# Nanobody interface design against a (2Fe-2S)-binding protein

Target, a (2Fe-2S)-binding protein from a Deltaproteobacteria bacterium: MPVRFHFPDGQECEVESYSQLNLLAHAQIAERSVQSRCGGHRECGTCRVRIESGKVNEPSAEELELLHRAGAAPGMRLACQVFPESADPAGQPVVVRVPGEKFVDARGKSRR

Starting nanobody: QVQLVESGGGSVQAGGSLRLSCAASGVTFRLTFMGWFRQAPGKQREFVAAIIPAGGTTYYADSVKGRFTITRDNAKNTMYLQMDSLKPEDTAVYYCNALVLTPSLRTLSYWGQGTQVTVSS

Co-folded model of the target and the binder:
Amino acid sequence: MPVRFHFPDGQECEVESYSQLNLLAHAQIAERSVQSRCGGHRECGTCRVRIESGKVNEPSAEELELLHRAGAAPGMRLACQVFPESADPAGQPVVVRVPGEKFVDARGKSRR
Amino acid sequence: QVQLVESGGGSVQAGGSLRLSCAASGVTFRLTFMGWFRQAPGKQREFVAAIIPAGGTTYYADSVKGRFTITRDNAKNTMYLQMDSLKPEDTAVYYCNALVLTPSLRTLSYWGQGTQVTVSS
């Protein structure tokens, strides 16, 4: 099953899914990027995406805390912490919506 | 026409090392996702390692982290897998994989013929 991205410019792409890779890596395979100021280390909160359908891992308490501290809208996930689940080869694609908004690095907030 | 040719497989005792190579042609190598997968007899193919074209970021399966290193040489259109501290459970056929993005923005998967790695205790 694939990971399907919807980018803010209206383009869609499909990438063969790998459960060991996060969504940032899947976007890079499609020659696209999702913003990530920290490079995918669950530090900055800028790699926000929305999972519209498909099976992915549940968020950890640490991811939820960072999303809350970063002021993320309900239902957002951090792409660096999201991995597609490969348990059902006939299952639905993982559909990912990438927002067009640039987000503020949450690490800067904690310095104040 | 895309071609992937693996080499470097063989037999080694546990704790030993091997280096696999994958020479690629028919692709824009520097822009191509490259990865290694393996399949032991009677098991499903599993992900081992990948190297992303932009920036050269690498990813590893948990079972090989710290023991395997993936690299690429864009001048030679070749990807490598350095395998250290080999264990009997690393015994498998290792496949080179490339994902090529089509104009329709879908990936097409290409595979090499595979190279056997056998680790004896």
């Amino acid at each position: 099953m694939p990971v399907r991205f919807h980018f803010p410019d209206g383009q869609e792409c499909e990438v063969e899914s790998y459960s060991q890779l996060n969504l940032l890596a899947h976007a890079q395979i499609a020659e696209r990027s999702v913003q990530s100021r920290c490079g995918g280390h669950r530090e900055c909160g800028t790699c926000r995406v929305r999972i519209e359908s498909g099976k992915v891992n549940e968020p950890s308490a640490e991811e939820l805390e960072l999303l809350h501290r970063a002021g993320a809208a309900p239902g957002m996930r951090l792409a660096c912490q999201v991995f597609p689940e490969s348990a059902d080869p006939a299952g639905q694609p993982v559909v990912v919506r990438v927002p067009g908004e640039k987000f503020v690095d949450a690490r800067g907030k904690s310095r104040r | 026409q895309v071609q992937l040719v693996e080499s470097g497989g063989g037999s080694v005792q546990a704790g030993g090392s091997l280096r696999l190579s994958c020479a690629a042609s028919g692709v824009t190598f520097r822009l191509t996702f490259m990865g290694w997968f393996r399949q032991a007899p009677g098991k499903q193919r599993e992900f081992v390692a990948a190297i992303i074209p932009a920036g050269g970021t690498t990813y590893y399966a948990d079972s090989v982290k710290g023991r395997f290193t993936i690299t690429r040489d864009n001048a030679k259109n070749t990807m490598y897998l350095q395998m250290d501290s080999l264990k009997p459970e690393d015994t498998a056929v290792y496949y080179c994989n490339a994902l090529v993005l089509t104009p329709s923005l879908r990936t097409l998967s290409y595979w090499g013929q595979g190279t056997q790695v056998t680790v004896s205790s």

The site spans a target strand (Gln11 to Glu16), a loop carrying Tyr18 and Leu21, and a helix (Ala25 to Ala30) followed by Glu31. The nanobody's CDR3 runs along the strand, CDR1 and CDR2 meet the loop and helix, and framework Phe37 and Phe47 rest on the loop.

All structures are predicted, and every outcome is computed from them rather than measured. Each step makes replacements in the reference, the best nanobody so far. Numbering is sequential along each chain, not by an antibody scheme.

## 1. Positions 57, 100 and 104

p.Thr57Ser + p.Val100Leu + p.Ser104Thr underperforms in silico. None of the original residues, one in CDR2 and two in CDR3, holds a steady target contact, yet the variant cannot be placed reliably. The cause cannot be assigned from this combination.

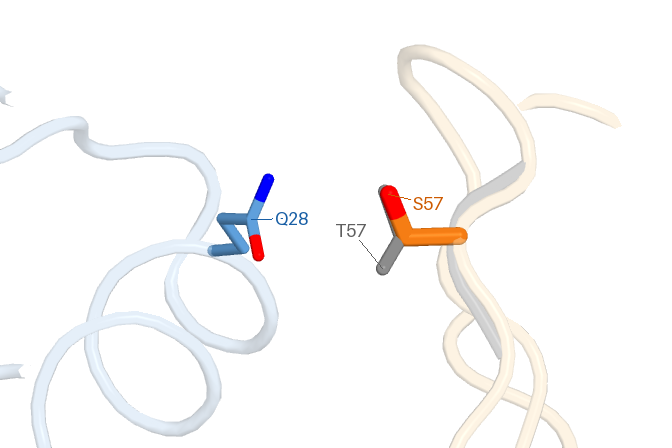
p.Thr57Ser near target Gln28, overlaid on the reference pose, with the old side chain gray, the new one orange and target residues blue. The close-ups each come from a single predicted structure, whose polar contacts are dashed; a bond that most other predictions lack is treated as absent in the text.

## 2. Position 101

p.Leu101Ile is computed to be unfavorable. Leu101 in CDR3 lies against target Ala30 and Glu31, whereas isoleucine leaves the binding mode uncertain. Branching closer to the backbone may fit the helix end poorly.

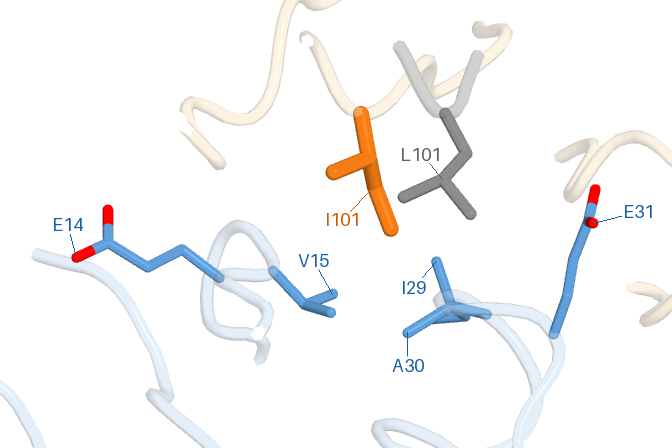
p.Leu101Ile overlaid on the reference pose, with target Ile29, Ala30 and Glu31.

## 3. Position 100

Alone, p.Val100Leu also underperforms in silico. Val100 has no consistent target partner, so lost contacts do not explain the unreliable pose. Valine may help shape CDR3.

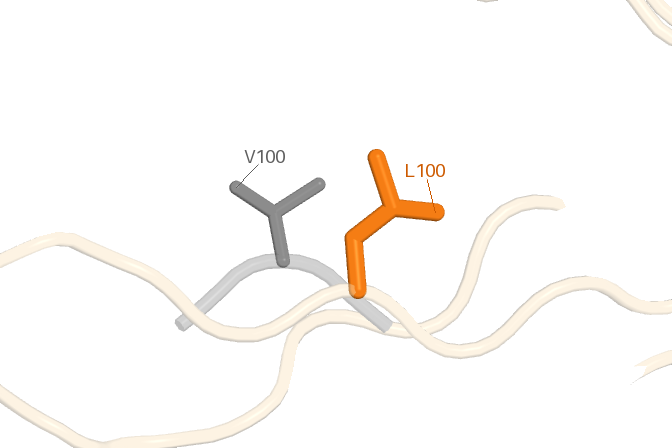
p.Val100Leu, with no target residue close enough to draw.

## 4. Position 97

The computed effect of p.Asn97Gly is unfavorable. Asn97 in CDR3 hydrogen-bonds to target Tyr18, and with glycine no dependable pose emerges. Losing the amide and loosening the backbone could both contribute. The starting nanobody remains the reference.

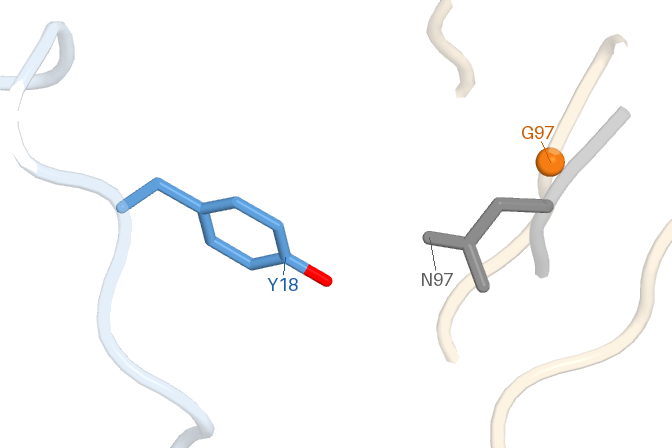
p.Asn97Gly beside target Tyr18.

## 5. Positions 31, 33 and 59

p.Leu31Val + p.Phe33Val + p.Tyr59Trp outperforms the reference by a wide margin in silico and takes its place. In CDR1, Val31 gives up a glancing contact with target Glu31, while Val33 keeps target Tyr18 and Ile29 but loses Leu21. In CDR2, Trp59 covers target Leu21 and Ala25, as tyrosine did, with a larger ring.

Nearby, binder Arg30 gains a salt bridge to target Glu31. Binder Thr32 now packs against target Ile29 and hydrogen-bonds to its backbone, while binder Leu99 loses touch with that residue. No single replacement can be credited from this step.

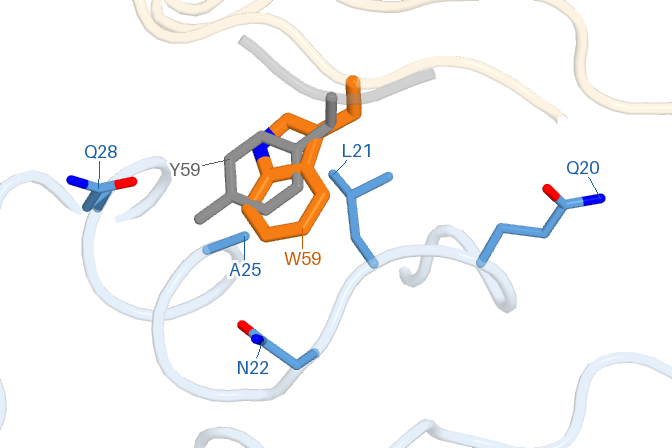
p.Tyr59Trp with target Leu21, Asn22 and Ala25.

## 6. Position 59

The reversion p.Trp59Tyr is computed to be strongly unfavorable. Trp59 packs against target Leu21 and Ala25, and tyrosine, though it reached both in the starting design, now gives no trustworthy pose. Tryptophan therefore matters in this background, probably because its broader ring covers the nonpolar patch better.

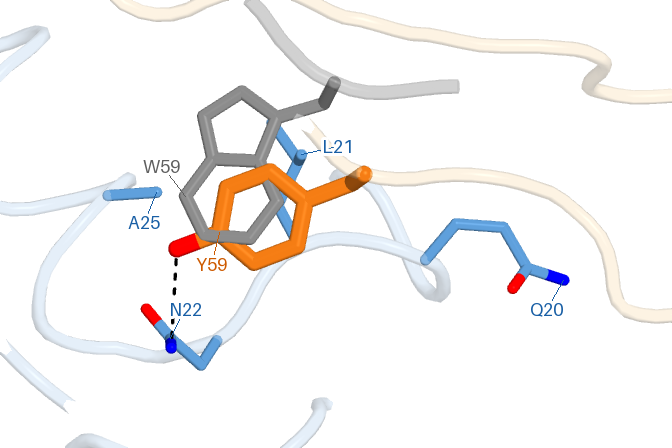
p.Trp59Tyr with target Leu21 and Ala25.

## 7. Position 59 again

p.Trp59Thr underperforms badly in silico. The model no longer settles on a complex, plausibly because threonine is too short to cover target Leu21 and Ala25. Trp59 stays.

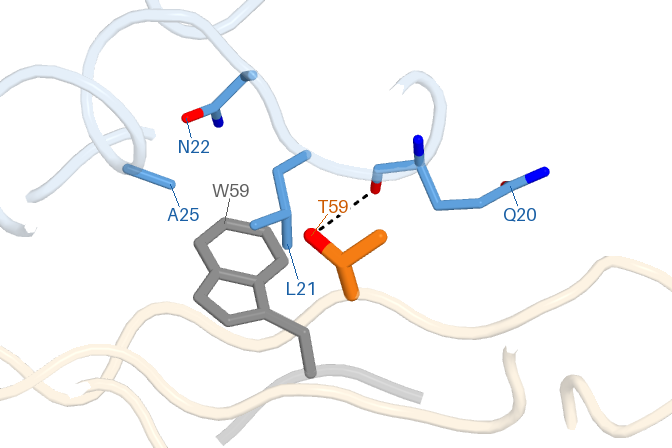
p.Trp59Thr with target Leu21 and Ala25.

## 8. Position 105

p.Leu105Gly is computed to be unfavorable. Glycine preserves this CDR3 position's backbone hydrogen bond with target Glu14 but loses leucine's packing against target Gln11 and Cys13. The side chain appears to add something that strand pairing alone cannot supply.

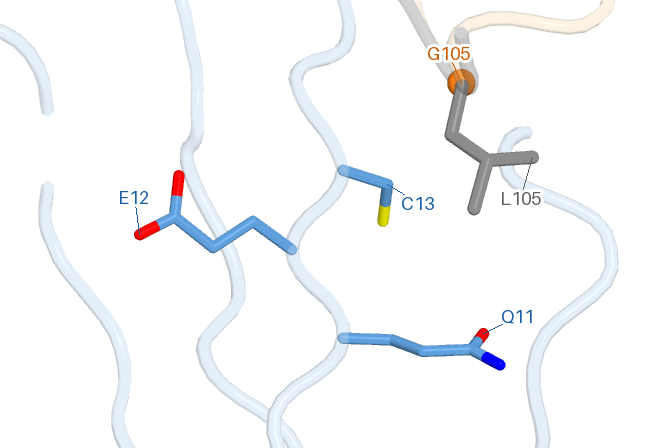
p.Leu105Gly beside target Gln11, Glu12 and Cys13.

## 9. Position 57

On its own, p.Thr57Ser outperforms the reference in silico and is carried forward. Thr57 only grazes target Gln28, whereas Ser57 hydrogen-bonds to it, and binder Ala50 gains contact with target Leu21. Dropping the methyl group may free the hydroxyl to face the glutamine. In step 1, this replacement had a different background and came with p.Val100Leu, itself unfavorable.

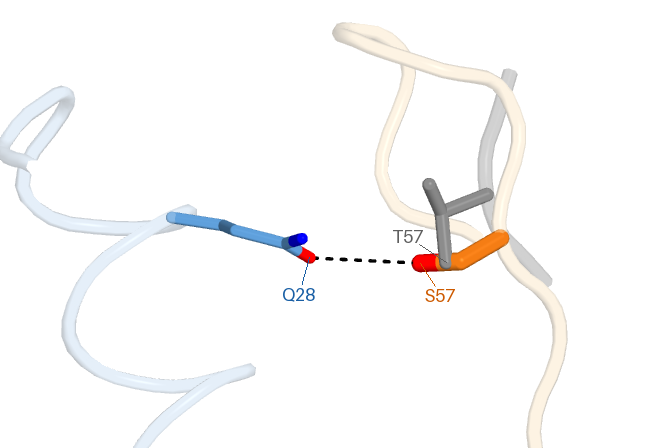
p.Thr57Ser beside target Gln28.

## 10. Positions 32, 99 and 107

p.Thr32Leu + p.Leu99Tyr + p.Thr107Trp falls far below the reference in silico. Leu32 still touches target Ile29 but has no hydroxyl to bond with its backbone. Tyr99 keeps target Tyr18 and loses Glu16. Trp107 packs against target Val15, Glu16 and Ile29, but threonine's hydrogen bonds to the Glu14 and Glu16 backbone disappear.

The pose shifts, trading several other contacts. The added bulk seems a poor exchange for hydrogen bonds, though the three effects cannot be separated.

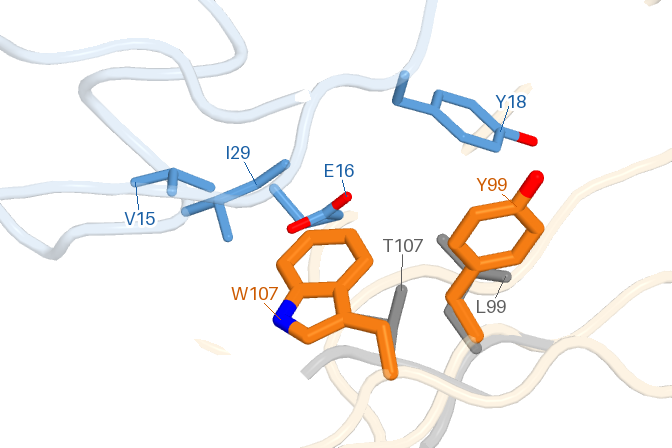
p.Thr107Trp and p.Leu99Tyr with target Val15, Glu16, Tyr18 and Ile29, the old binder overlaid on the new pose.

## 11. Position 107

p.Thr107Gln is computed to be highly unfavorable, leaving no credible pose. Thr107 pairs backbone to backbone with target Glu14, packs against Val15 and hydrogen-bonds to the Glu16 backbone. Glutamine is also polar, but probably too long and flexible to reproduce that close fit.

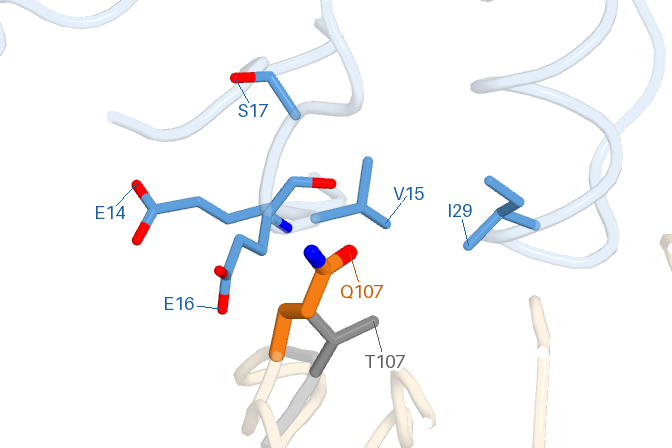
p.Thr107Gln overlaid on the reference pose, with target Glu14, Val15 and Glu16.

## 12. Positions 52, 101 and 105

In silico, p.Ile52Met + p.Leu101Trp + p.Leu105Ile underperforms heavily. In the reference, Ile52 of CDR2 sits against target Ala25, Gln28 and Ile29, Leu101 against Ala30 and Glu31, and Leu105 against Gln11, Cys13 and Arg32. The variant has no reliable placement. All three positions stay hydrophobic, suggesting that shape matters at one or more.

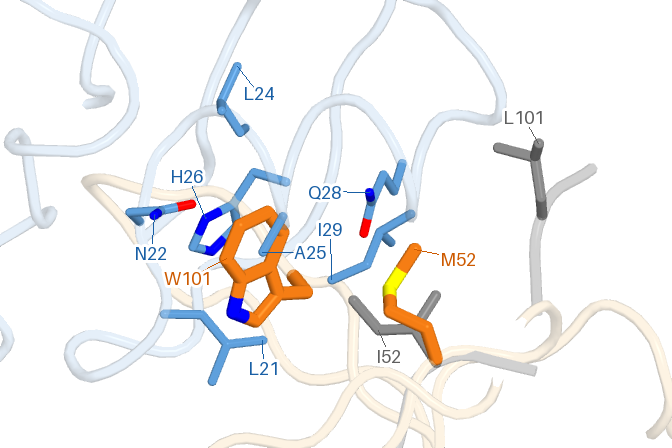
p.Leu101Trp and p.Ile52Met overlaid on the reference pose, with target Ala25, Gln28 and Ile29.

## 13. Positions 52, 99 and 107

p.Ile52Val + p.Leu99Phe + p.Thr107Lys is computed to be very unfavorable, and its pose is uncertain. Valine shortens the side chain facing the target helix, phenylalanine adds bulk where leucine meets target Glu16 and Tyr18, and lysine removes the hydroxyl beside the strand. Changing Thr107 could suffice, given step 11, but is not isolated here.

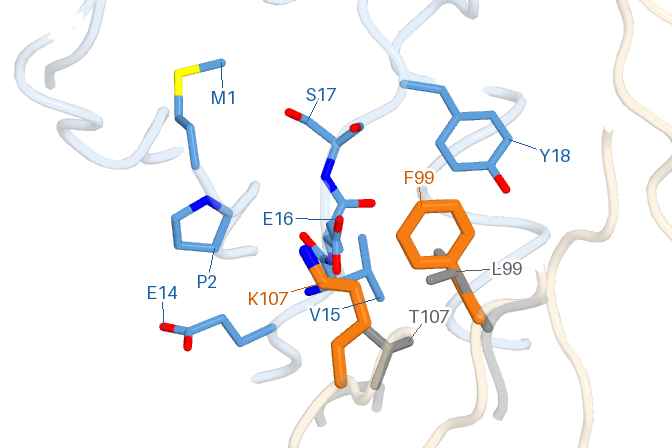
p.Thr107Lys and p.Leu99Phe overlaid on the reference pose, with target Glu14, Val15, Glu16 and Tyr18.

## 14. Position 104

p.Ser104Thr is computed to be roughly neutral. Neither residue makes a lasting target contact, so the extra methyl group seems to matter little. The reference keeps Ser104.

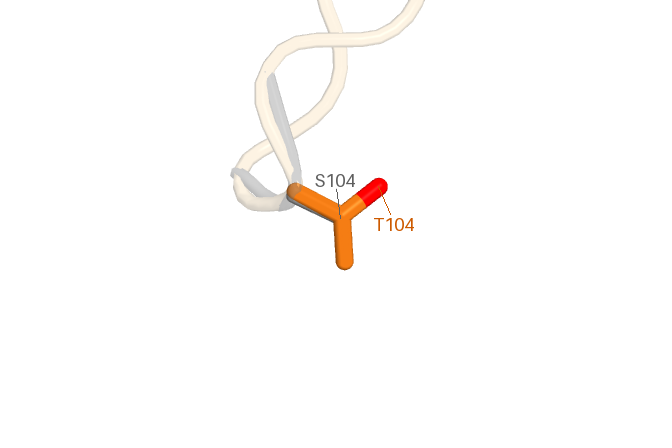
p.Ser104Thr, with no target residue within drawing range.

## 15. Positions 30, 35 and 109

p.Arg30Lys + p.Gly35Arg + p.Ser109Met underperforms sharply in silico. In the reference, Arg30 forms a salt bridge with target Glu31, Gly35 lightly brushes target Tyr18, and Ser109 hydrogen-bonds to target Glu16. The variant yields no convincing complex. Lysine keeps the charge with less reach, arginine may crowd Tyr18, and methionine lacks the hydroxyl; any could be responsible.

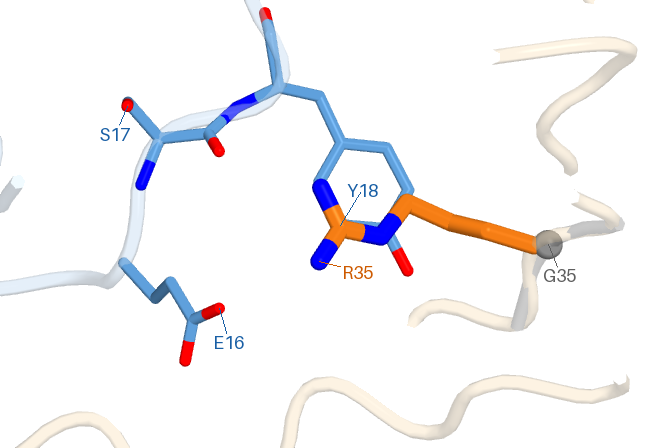
p.Gly35Arg overlaid on the reference pose, with target Glu16, Ser17 and Tyr18.

## 16. Position 99

Modest as it looks, p.Leu99Ile is computed to be strongly unfavorable. Leu99 touches target Glu16 and Tyr18, while Ile99 keeps only Tyr18, and binder Ala50 loses target Leu21. The two residues are isomers, so the position of the branch likely governs the fit.

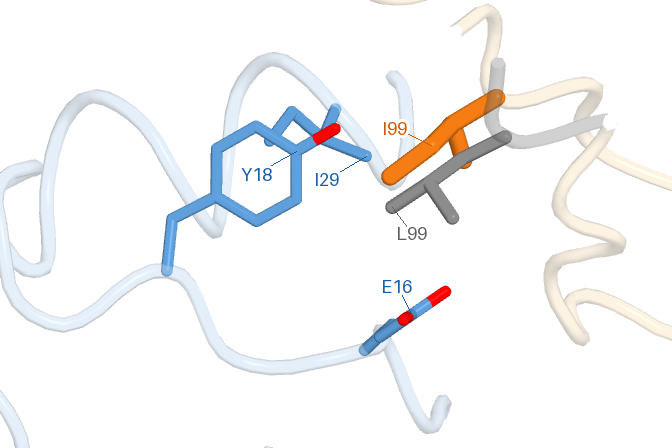
p.Leu99Ile with target Glu16, Tyr18 and Ile29.

## 17. Position 33

p.Val33Phe is computed to be strongly favorable and becomes the reference. Val33 reaches target Tyr18 and Ile29, and the restored phenylalanine adds Leu21. Binder Phe47 and Ala50 lose contact with Tyr18, and Ala50 with Leu21, but one ring spanning all three target residues appears to outweigh this. The gain in step 5 thus probably came despite Val33.

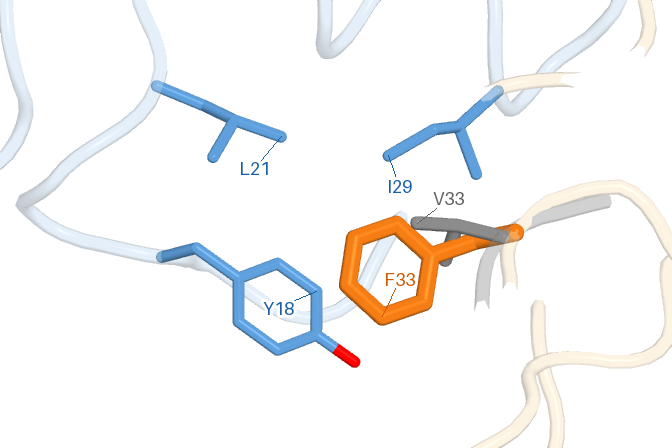
p.Val33Phe among target Tyr18, Leu21 and Ile29.

## The resulting design

Best design overall: QVQLVESGGGSVQAGGSLRLSCAASGVTFRVTFMGWFRQAPGKQREFVAAIIPAGGSTWYADSVKGRFTITRDNAKNTMYLQMDSLKPEDTAVYYCNALVLTPSLRTLSYWGQGTQVTVSS

It carries p.Leu31Val + p.Thr57Ser + p.Tyr59Trp and far outperforms the starting nanobody in silico, with a confidently predicted interface. Val31 was never tested alone.

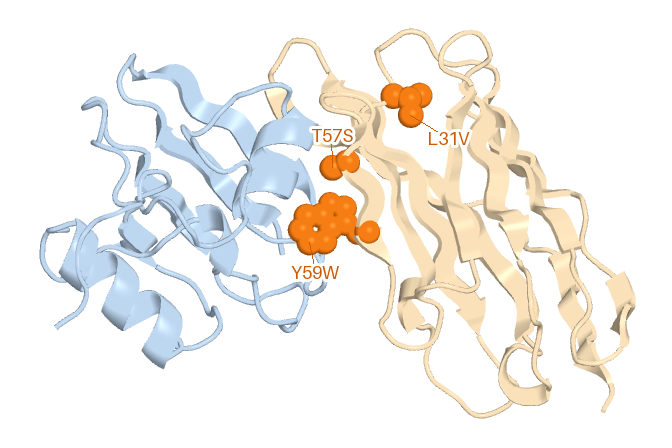
The final complex, with the target pale blue, the binder pale orange and side chains that differ from the start as orange spheres.

## What the target wants

The predictions favor large aromatics over the target's nonpolar patch: binder Phe33 across Tyr18, Leu21 and Ile29, and Trp59 across Leu21, Asn22 and Ala25. Around them, they favor leucine at binder positions 99, 101 and 105, with Ile52 retained against the helix.

Compact polar side chains suit the hydrogen-bonding positions: binder Thr107 along the target strand, Asn97 at target Tyr18 and Ser57 at target Gln28. The best model also pairs binder Arg30 with Glu31, Thr32 with the Ile29 backbone, Arg106 with Glu14 and Ser109 with Glu16, though none was varied alone.

The predictions argue against smaller side chains at binder positions 33 and 59, glycine at 97 or 105, isoleucine at 99 or 101, leucine at 100, and long or bulky residues at 107.